# Reading the interface of a minibinder for a helix-turn-helix protein

The starting design is a 74-residue minibinder with three helices, set against a helix-turn-helix domain-containing protein from Betaproteobacteria.

Target sequence: MTKSFTPPGQMHLAGVPLPSLAPFNTDNQRELRIIRALATGARTREELDSIAGASNVPDAIAALRRKGLEIPAHREPVVDRDREVVYRGRYRFTDLDLIRTRHLWESA

Starting design: MTPEEIERERARKVALSVIGGYYREAKRDGNKDYTFDFFIAYRRIARAKTLQELKKWYGIGLQFINDFLAQKAQ

This is the structural model for those sequences.
Amino acid sequence: MTKSFTPPGQMHLAGVPLPSLAPFNTDNQRELRIIRALATGARTREELDSIAGASNVPDAIAALRRKGLEIPAHREPVVDRDREVVYRGRYRFTDLDLIRTRHLWESA
Amino acid sequence: MTPEEIERERARKVALSVIGGYYREAKRDGNKDYTFDFFIAYRRIARAKTLQELKKWYGIGLQFINDFLAQKAQ
């Protein structure tokens, strides 16, 4: 019968790990271009190479992940020119990635 | 319905009411940052499949509320 979720801030959320919501920051221009690209949708490595003007996107993604962004990659099947199914990764922002980076892409 | 499912749906109703109220307030204030934050939390609470996910996003929403109210008090 007892209430579990009655008022905001009650201890009934104890034991639920909450992520850091601190704003993400970087001075790296390549990272900023990647962030702005990911804010508008999931991107393949090739799309990010084109948008960010970078040949080293995987290293930039790794650096962003070390700095605290999640940036999962989803594998998708595609049929290559030889009619074989291969899997291609798309990088994307999670909702938390969007929240933490919004000050970097909303004003752009 | 299992006891967890009942608790989840009760919690969802409360969480949506609370976060929805602050979403509307932020939107009325023209505060685009908190409007975005509250929209995300609201959507994730509405779509949460487990009590744990719901509690997580409600907790995140409560942090947004605290920050939003602190900003307004300045």

Binder helix 2 lies along a helical patch of the target. Its Phe36 and Ile40 cover the surface around target Ile99, while its Asp33 and Asp37 pair with target Arg102, and its Arg43 and Arg44 with target Asp95. Helix 3 reaches the same patch through Trp57 and Phe64 and also meets the target's N-terminal loop, which helix 1 touches at Phe5.

Nothing here has been tested at the bench: structures and binding effects alike come from a model. Each round mutates the parent sequence, meaning the best design so far, and is judged against it.

## Round 1

Q: What does Phe36Trp/Leu62Tyr/Gln63Gly do to the binder?

A: Predicted affinity falls sharply. In the parent sequence, Phe36 nestles among target Leu98, Ile99, Arg102 and Trp105, Leu62 touches target Pro8, and Gln63 meets target Leu21. The variant cannot be placed reliably. Larger rings may crowd the interface and glycine may loosen helix 3, but these effects cannot be separated.

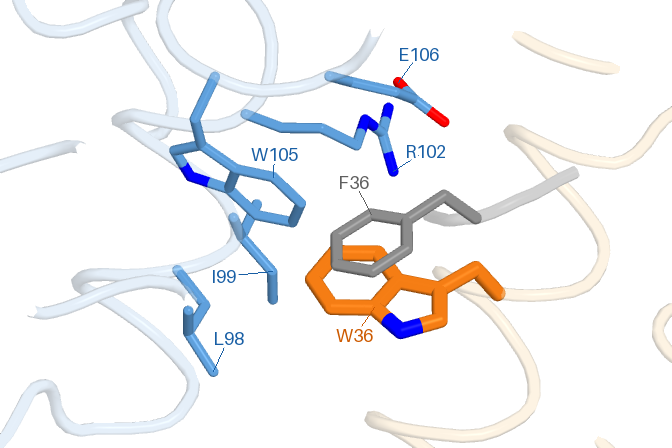
Phe36Trp beside target Leu98, Ile99, Arg102, Trp105 and Glu106, with the old side chain gray, the new one orange and target residues blue. Here and below, any dashes link polar atoms that lie close in one sampled model; the text follows the consensus of the predictions, so the two can differ.

## Round 2

Q: How does Gly59Trp, in binder helix 3, fare?

A: Computed binding goes down. Glycine only grazes target Leu13 and Leu18, whereas tryptophan packs against both. Binder Lys55 gains a hydrogen bond to the target's His12 backbone and Lys56 meets target Pro19, though Ala11 leaves target Phe5. The added contacts do not explain the decline; perhaps the ring is awkward to accommodate.

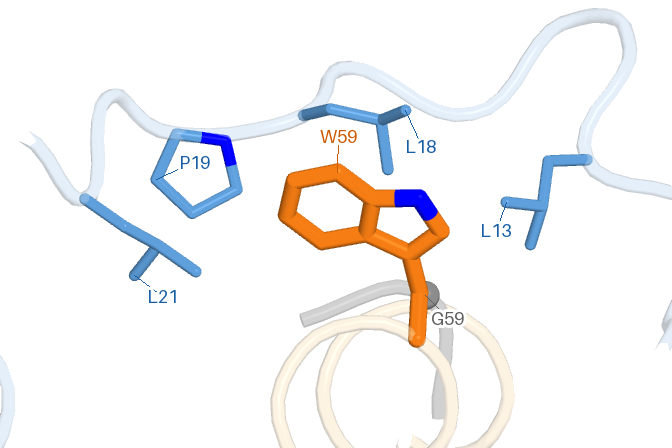
Gly59Trp with target Leu13, Leu18, Pro19 and Leu21.

## Round 3

Q: What follows from Asp37Trp in binder helix 2?

A: The mutation is predicted to be harmful. Tryptophan lies against target Ile99 and Arg102 but gives up aspartate's salt bridge to that arginine. Binder Phe36 also loses target Ile99, and Ala11 shifts from target Phe5 to Met11. This bulky ring may not repay the lost charge pair.

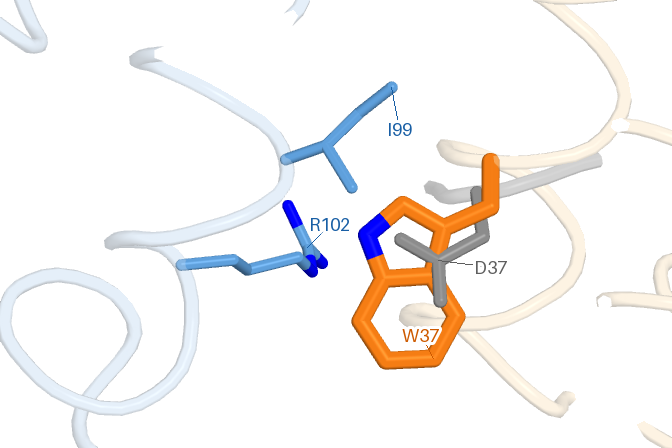
Asp37Trp with target Ile99 and Arg102.

## Round 4

Q: What happens when Tyr58Phe removes a hydroxyl from binder helix 3?

A: Predicted affinity falls. Tyrosine brushes target Pro7, Pro8 and Leu13, while phenylalanine settles on target Met11. Binder Ala11 moves to that methionine too, and Val18 picks up target Phe5. The hydroxyl may suit this edge of the interface, but the contacts give no clear cause.

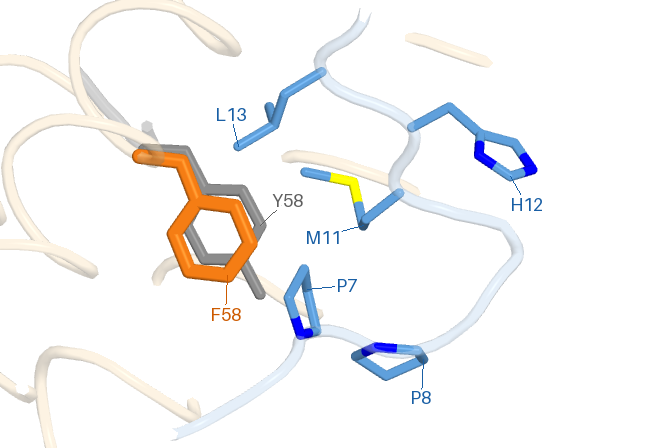
Tyr58Phe with target Pro7, Pro8, Met11, His12 and Leu13.

## Round 5

Q: How does the binder respond to Phe36Tyr/Lys55Trp/Gly59Asp?

A: The set is predicted to be severely damaging. No dependable complex emerges. The mutations add a hydroxyl at binder position 36, replace a flexible lysine lying along target Phe5, Leu13 and Val16, and put a charge near target Leu13 and Leu18. Any of them could disturb these largely nonpolar contacts.

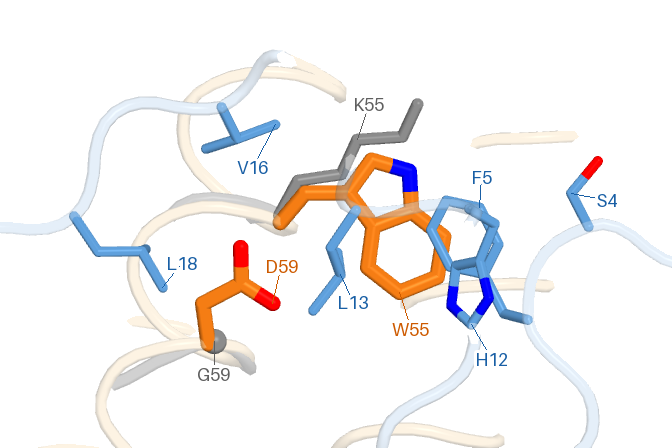
Lys55Trp and Gly59Asp, overlaid on the earlier design's pose, with target Ser4, Phe5, His12, Leu13, Val16 and Leu18.

## Round 6

Q: What is the effect of Arg43Leu/Leu51Lys/Gln63Arg?

A: Computed binding goes down steeply. Binder position 43 can no longer form its salt bridge with target Asp95, and positive charges replace the residues touching target Phe5 and Leu21. Each is a plausible cost, but the variant's placement is too uncertain to say which matters.

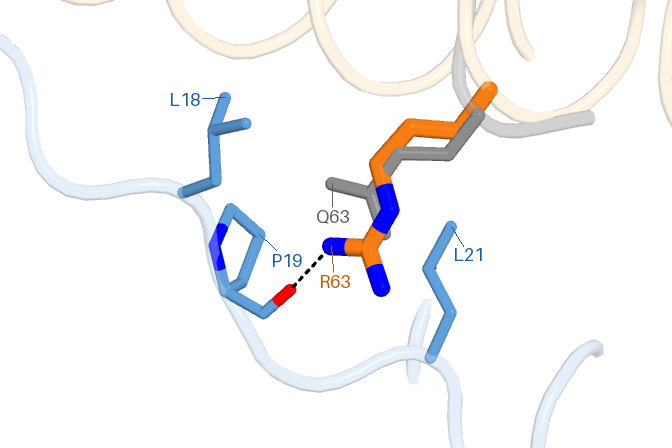
Gln63Arg with target Leu18, Pro19 and Leu21.

## Round 7

Q: What does Phe64Tyr do in binder helix 3?

A: Predicted affinity falls a long way. Phenylalanine rests against target Leu21 and Ile99, and with tyrosine the model finds no convincing arrangement. Neither target side chain can form a hydrogen bond, so the hydroxyl probably lacks a partner or the room to fit.

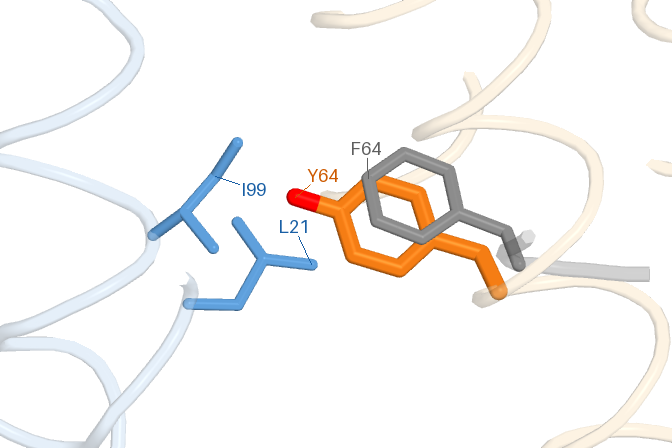
Phe64Tyr with target Leu21 and Ile99.

## Round 8

Q: How does Tyr34Met, in binder helix 2, turn out?

A: It is predicted to be helpful. Tyrosine has no lasting target contact, and methionine only skims target Arg102. Elsewhere, binder Asp33 moves away from the like charge of target Glu106 and Lys55 hydrogen-bonds to the target's His12 backbone, while Ala11 loses target Phe5 and Phe36 loses target Ile99. The benefit may be indirect, although that hydrogen bond also appears in rounds 2 to 4 and cannot alone explain it. Met34 joins the parent sequence.

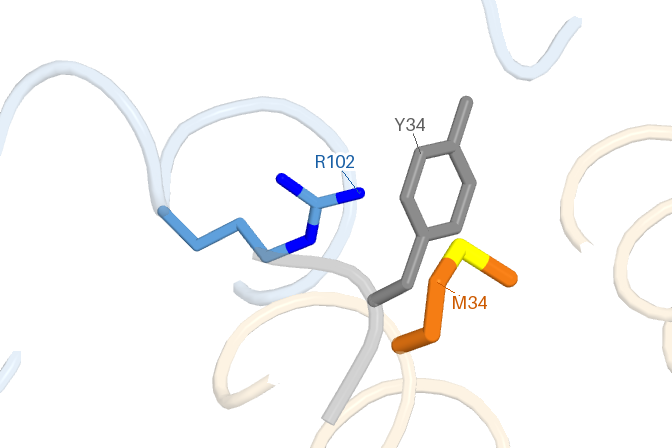
Tyr34Met with target Arg102.

## Round 9

Q: What comes of Trp57Ile in binder helix 3?

A: The mutation is predicted to be highly damaging. Tryptophan spans target Asp95, Leu96 and Ile99, and the isoleucine variant has no trustworthy fit. Both residues are hydrophobic, so the broad, flat shape of the ring is probably what counts.

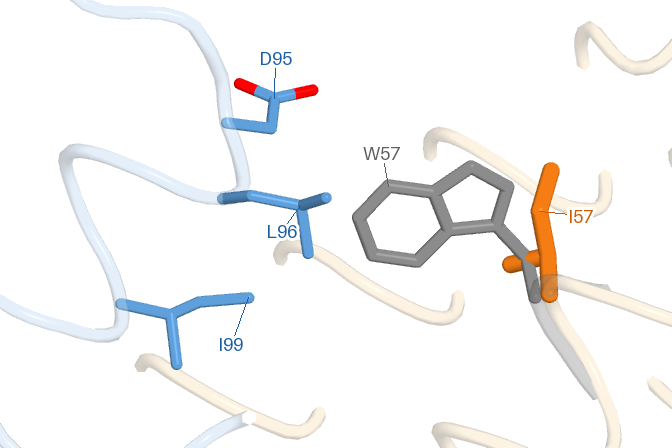
Trp57Ile, overlaid on the earlier design's pose, with target Asp95, Leu96 and Ile99.

## Round 10

Q: Where does Glu25Asp/Ile40Glu/Leu69Met leave the binder?

A: Computed binding goes down drastically. The complex becomes too uncertain to inspect. In the parent sequence, Glu25 and Leu69 have no regular contact with the target, whereas Ile40 sits on target Asp95 and Ile99. That makes Ile40Glu the likeliest cause, though this round does not isolate it.

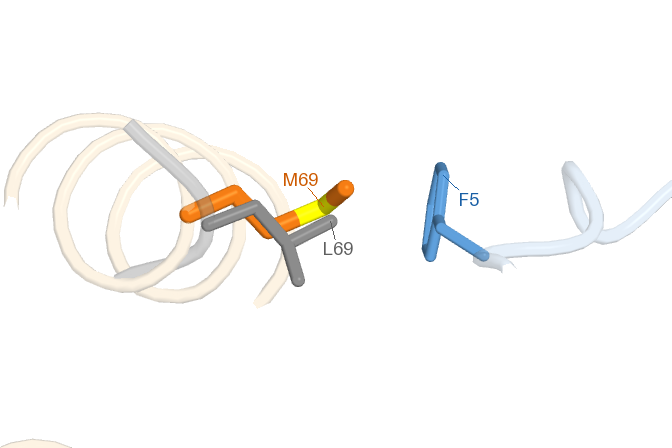
Leu69Met, overlaid on the earlier design's pose, with target Phe5.

## Round 11

Q: What does Ala15Glu do in binder helix 1?

A: Predicted affinity falls. Alanine lightly touches target Met11, but glutamate keeps no consistent contact, and binder Lys55 loses its hydrogen bond to the target's His12 backbone. A longer, charged side chain here may nudge the target's loop away.

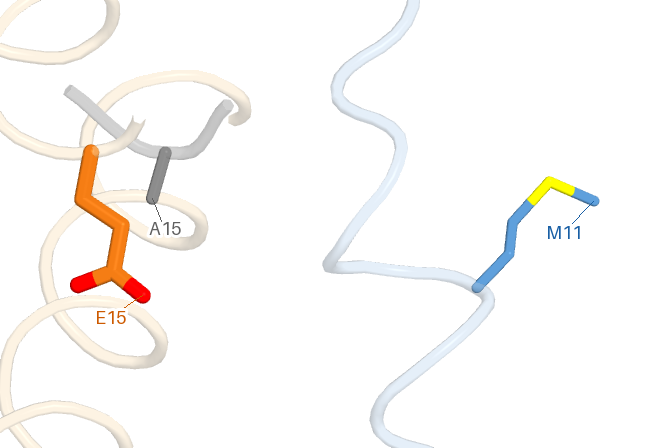
Ala15Glu with target Met11.

## Round 12

Q: How does Lys56Val, in binder helix 3, affect the design?

A: Computed binding goes up. Lysine rests on target Pro19, whereas valine meets target Val16; binder Tyr58 also loses target Pro8. A compact nonpolar side chain plausibly suits this stretch of valine, leucine and proline better than a long, charged one. Val56 is carried forward.

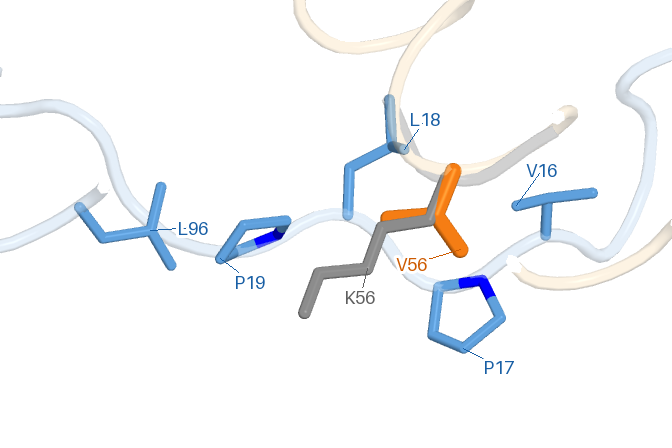
Lys56Val with target Val16, Pro17, Leu18, Pro19 and Leu96.

## Round 13

Q: What is the result of Ala11Val/Val56His/Phe64Met?

A: Together they are predicted to be harmful. Binder position 11 loses target Met11, position 56 trades target Val16 for Pro19, and position 64 keeps target Ile99 but loses Leu21. Binder Lys55 also leaves target Val16, while Asp37 reaches target Ile99. Thinner coverage of the target's loop may be responsible, but no single mutation can be blamed.

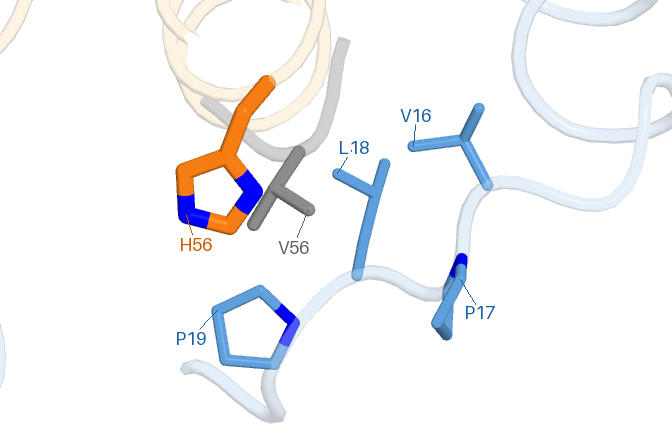
Val56His with target Val16, Pro17, Leu18 and Pro19.

## Round 14

Q: What does Ile40Glu do to the binder on its own?

A: Predicted affinity falls sharply. Isoleucine covers target Asp95 and Ile99, and glutamate leaves no credible binding arrangement. It would bring a negative charge against both a nonpolar side chain and another acid. This mutation could by itself account for round 10.

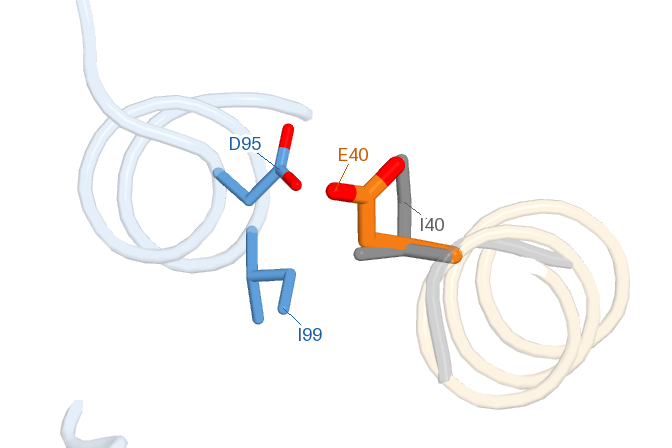
Ile40Glu, overlaid on the earlier design's pose, with target Asp95 and Ile99.

## Round 15

Q: How does the binder fare with Ala11Glu/Asp37Phe/Arg44Ala?

A: The combination is predicted to be advantageous. Binder Glu11 keeps the contact with target Met11, Phe37 exchanges a salt bridge for packing on target Ile99 and Arg102, and Ala44 gives up the salt bridge to target Asp95. Binder Val56 gains target Leu18, Gln63 leaves target Leu21, and Asp33 loses its packing and backbone hydrogen bond with target Arg102.

Binder Asp33 and Arg43 still pair with the target's charges, which may make the lost bridges dispensable. Tryptophan at 37 touches the same residues in round 3 yet fares worse than aspartate, so either the smaller ring fits better or the other mutations make the difference. All three enter the parent sequence.

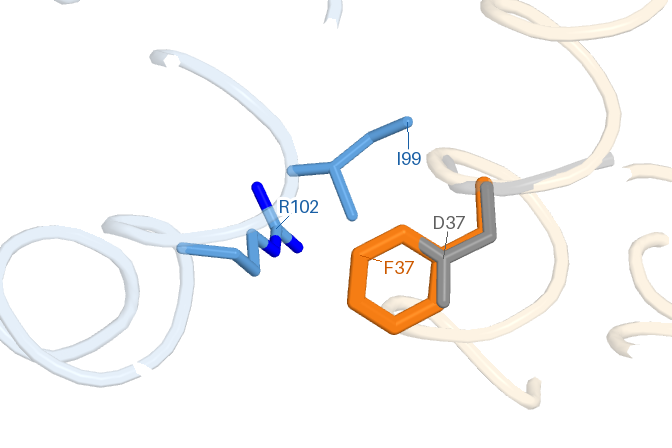
Asp37Phe with target Ile99 and Arg102.

## Round 16

Q: What happens with Phe36Lys in binder helix 2?

A: Computed binding goes down heavily. Phenylalanine lies among target Leu98, Arg102 and Trp105, and the lysine variant cannot be positioned with confidence. Losing the ring while bringing a positive charge beside arginine is a likely reason. With rounds 1 and 5, where other mutations confound the result, this suggests a site particular about both shape and polarity.

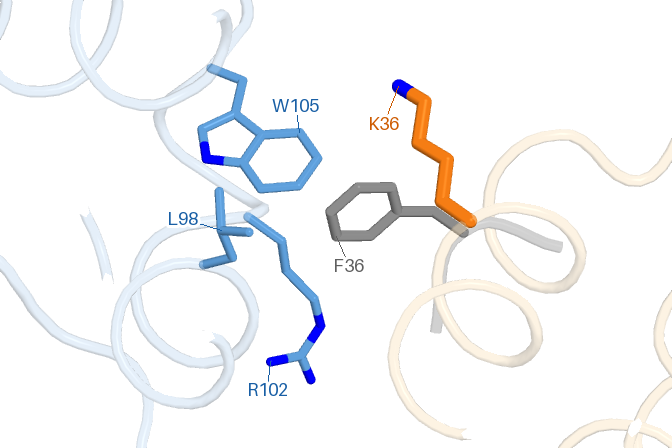
Phe36Lys with target Leu98, Arg102 and Trp105.

## What the target wants from a binder

The best design comes from round 15 and carries Ala11Glu/Tyr34Met/Asp37Phe/Arg44Ala/Lys56Val. Its interface is modelled with confidence, and its predicted affinity is far above that of the starting design.

Final design: MTPEEIERERERKVALSVIGGYYREAKRDGNKDMTFFFFIAYRAIARAKTLQELKVWYGIGLQFINDFLAQKAQ

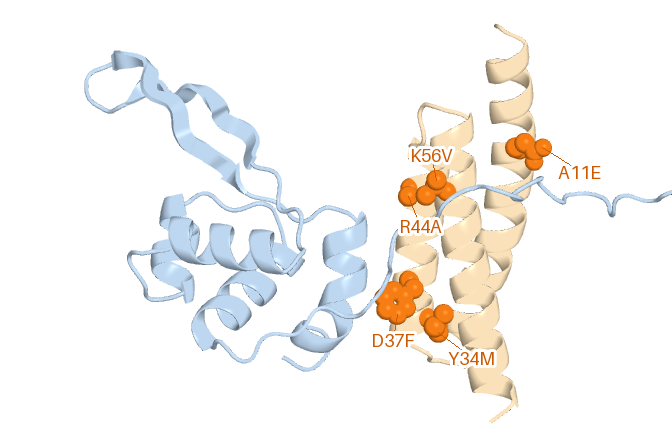
The whole final complex, with the target pale blue, the binder pale orange and side chains that differ from the start as orange spheres.

The predictions favor a closely fitted nonpolar core over the target's helical patch and Leu21. On the binder, that means phenylalanine at 36 and 64, isoleucine at 40 and tryptophan at 57. Phe37 extends this surface, although it is tested only alongside other mutations. At the rim, binder Asp33 and Arg43 keep salt bridges to target Arg102 and Asp95, and methionine is preferred to tyrosine at 34.

Along the target's N-terminal loop, the predictions favor compact valine at binder position 56, tyrosine over phenylalanine at 58, and small residues at 15 and 59. Binder Glu11, Leu54, Lys55 and Ile60 complete this surface.

They argue against lysine at binder position 36, glutamate at 15 or 40, a hydroxyl at 64 and shrinking Trp57. Tryptophan at 37 or 59 also lowers predicted affinity, so added bulk is no substitute for a side chain that fits.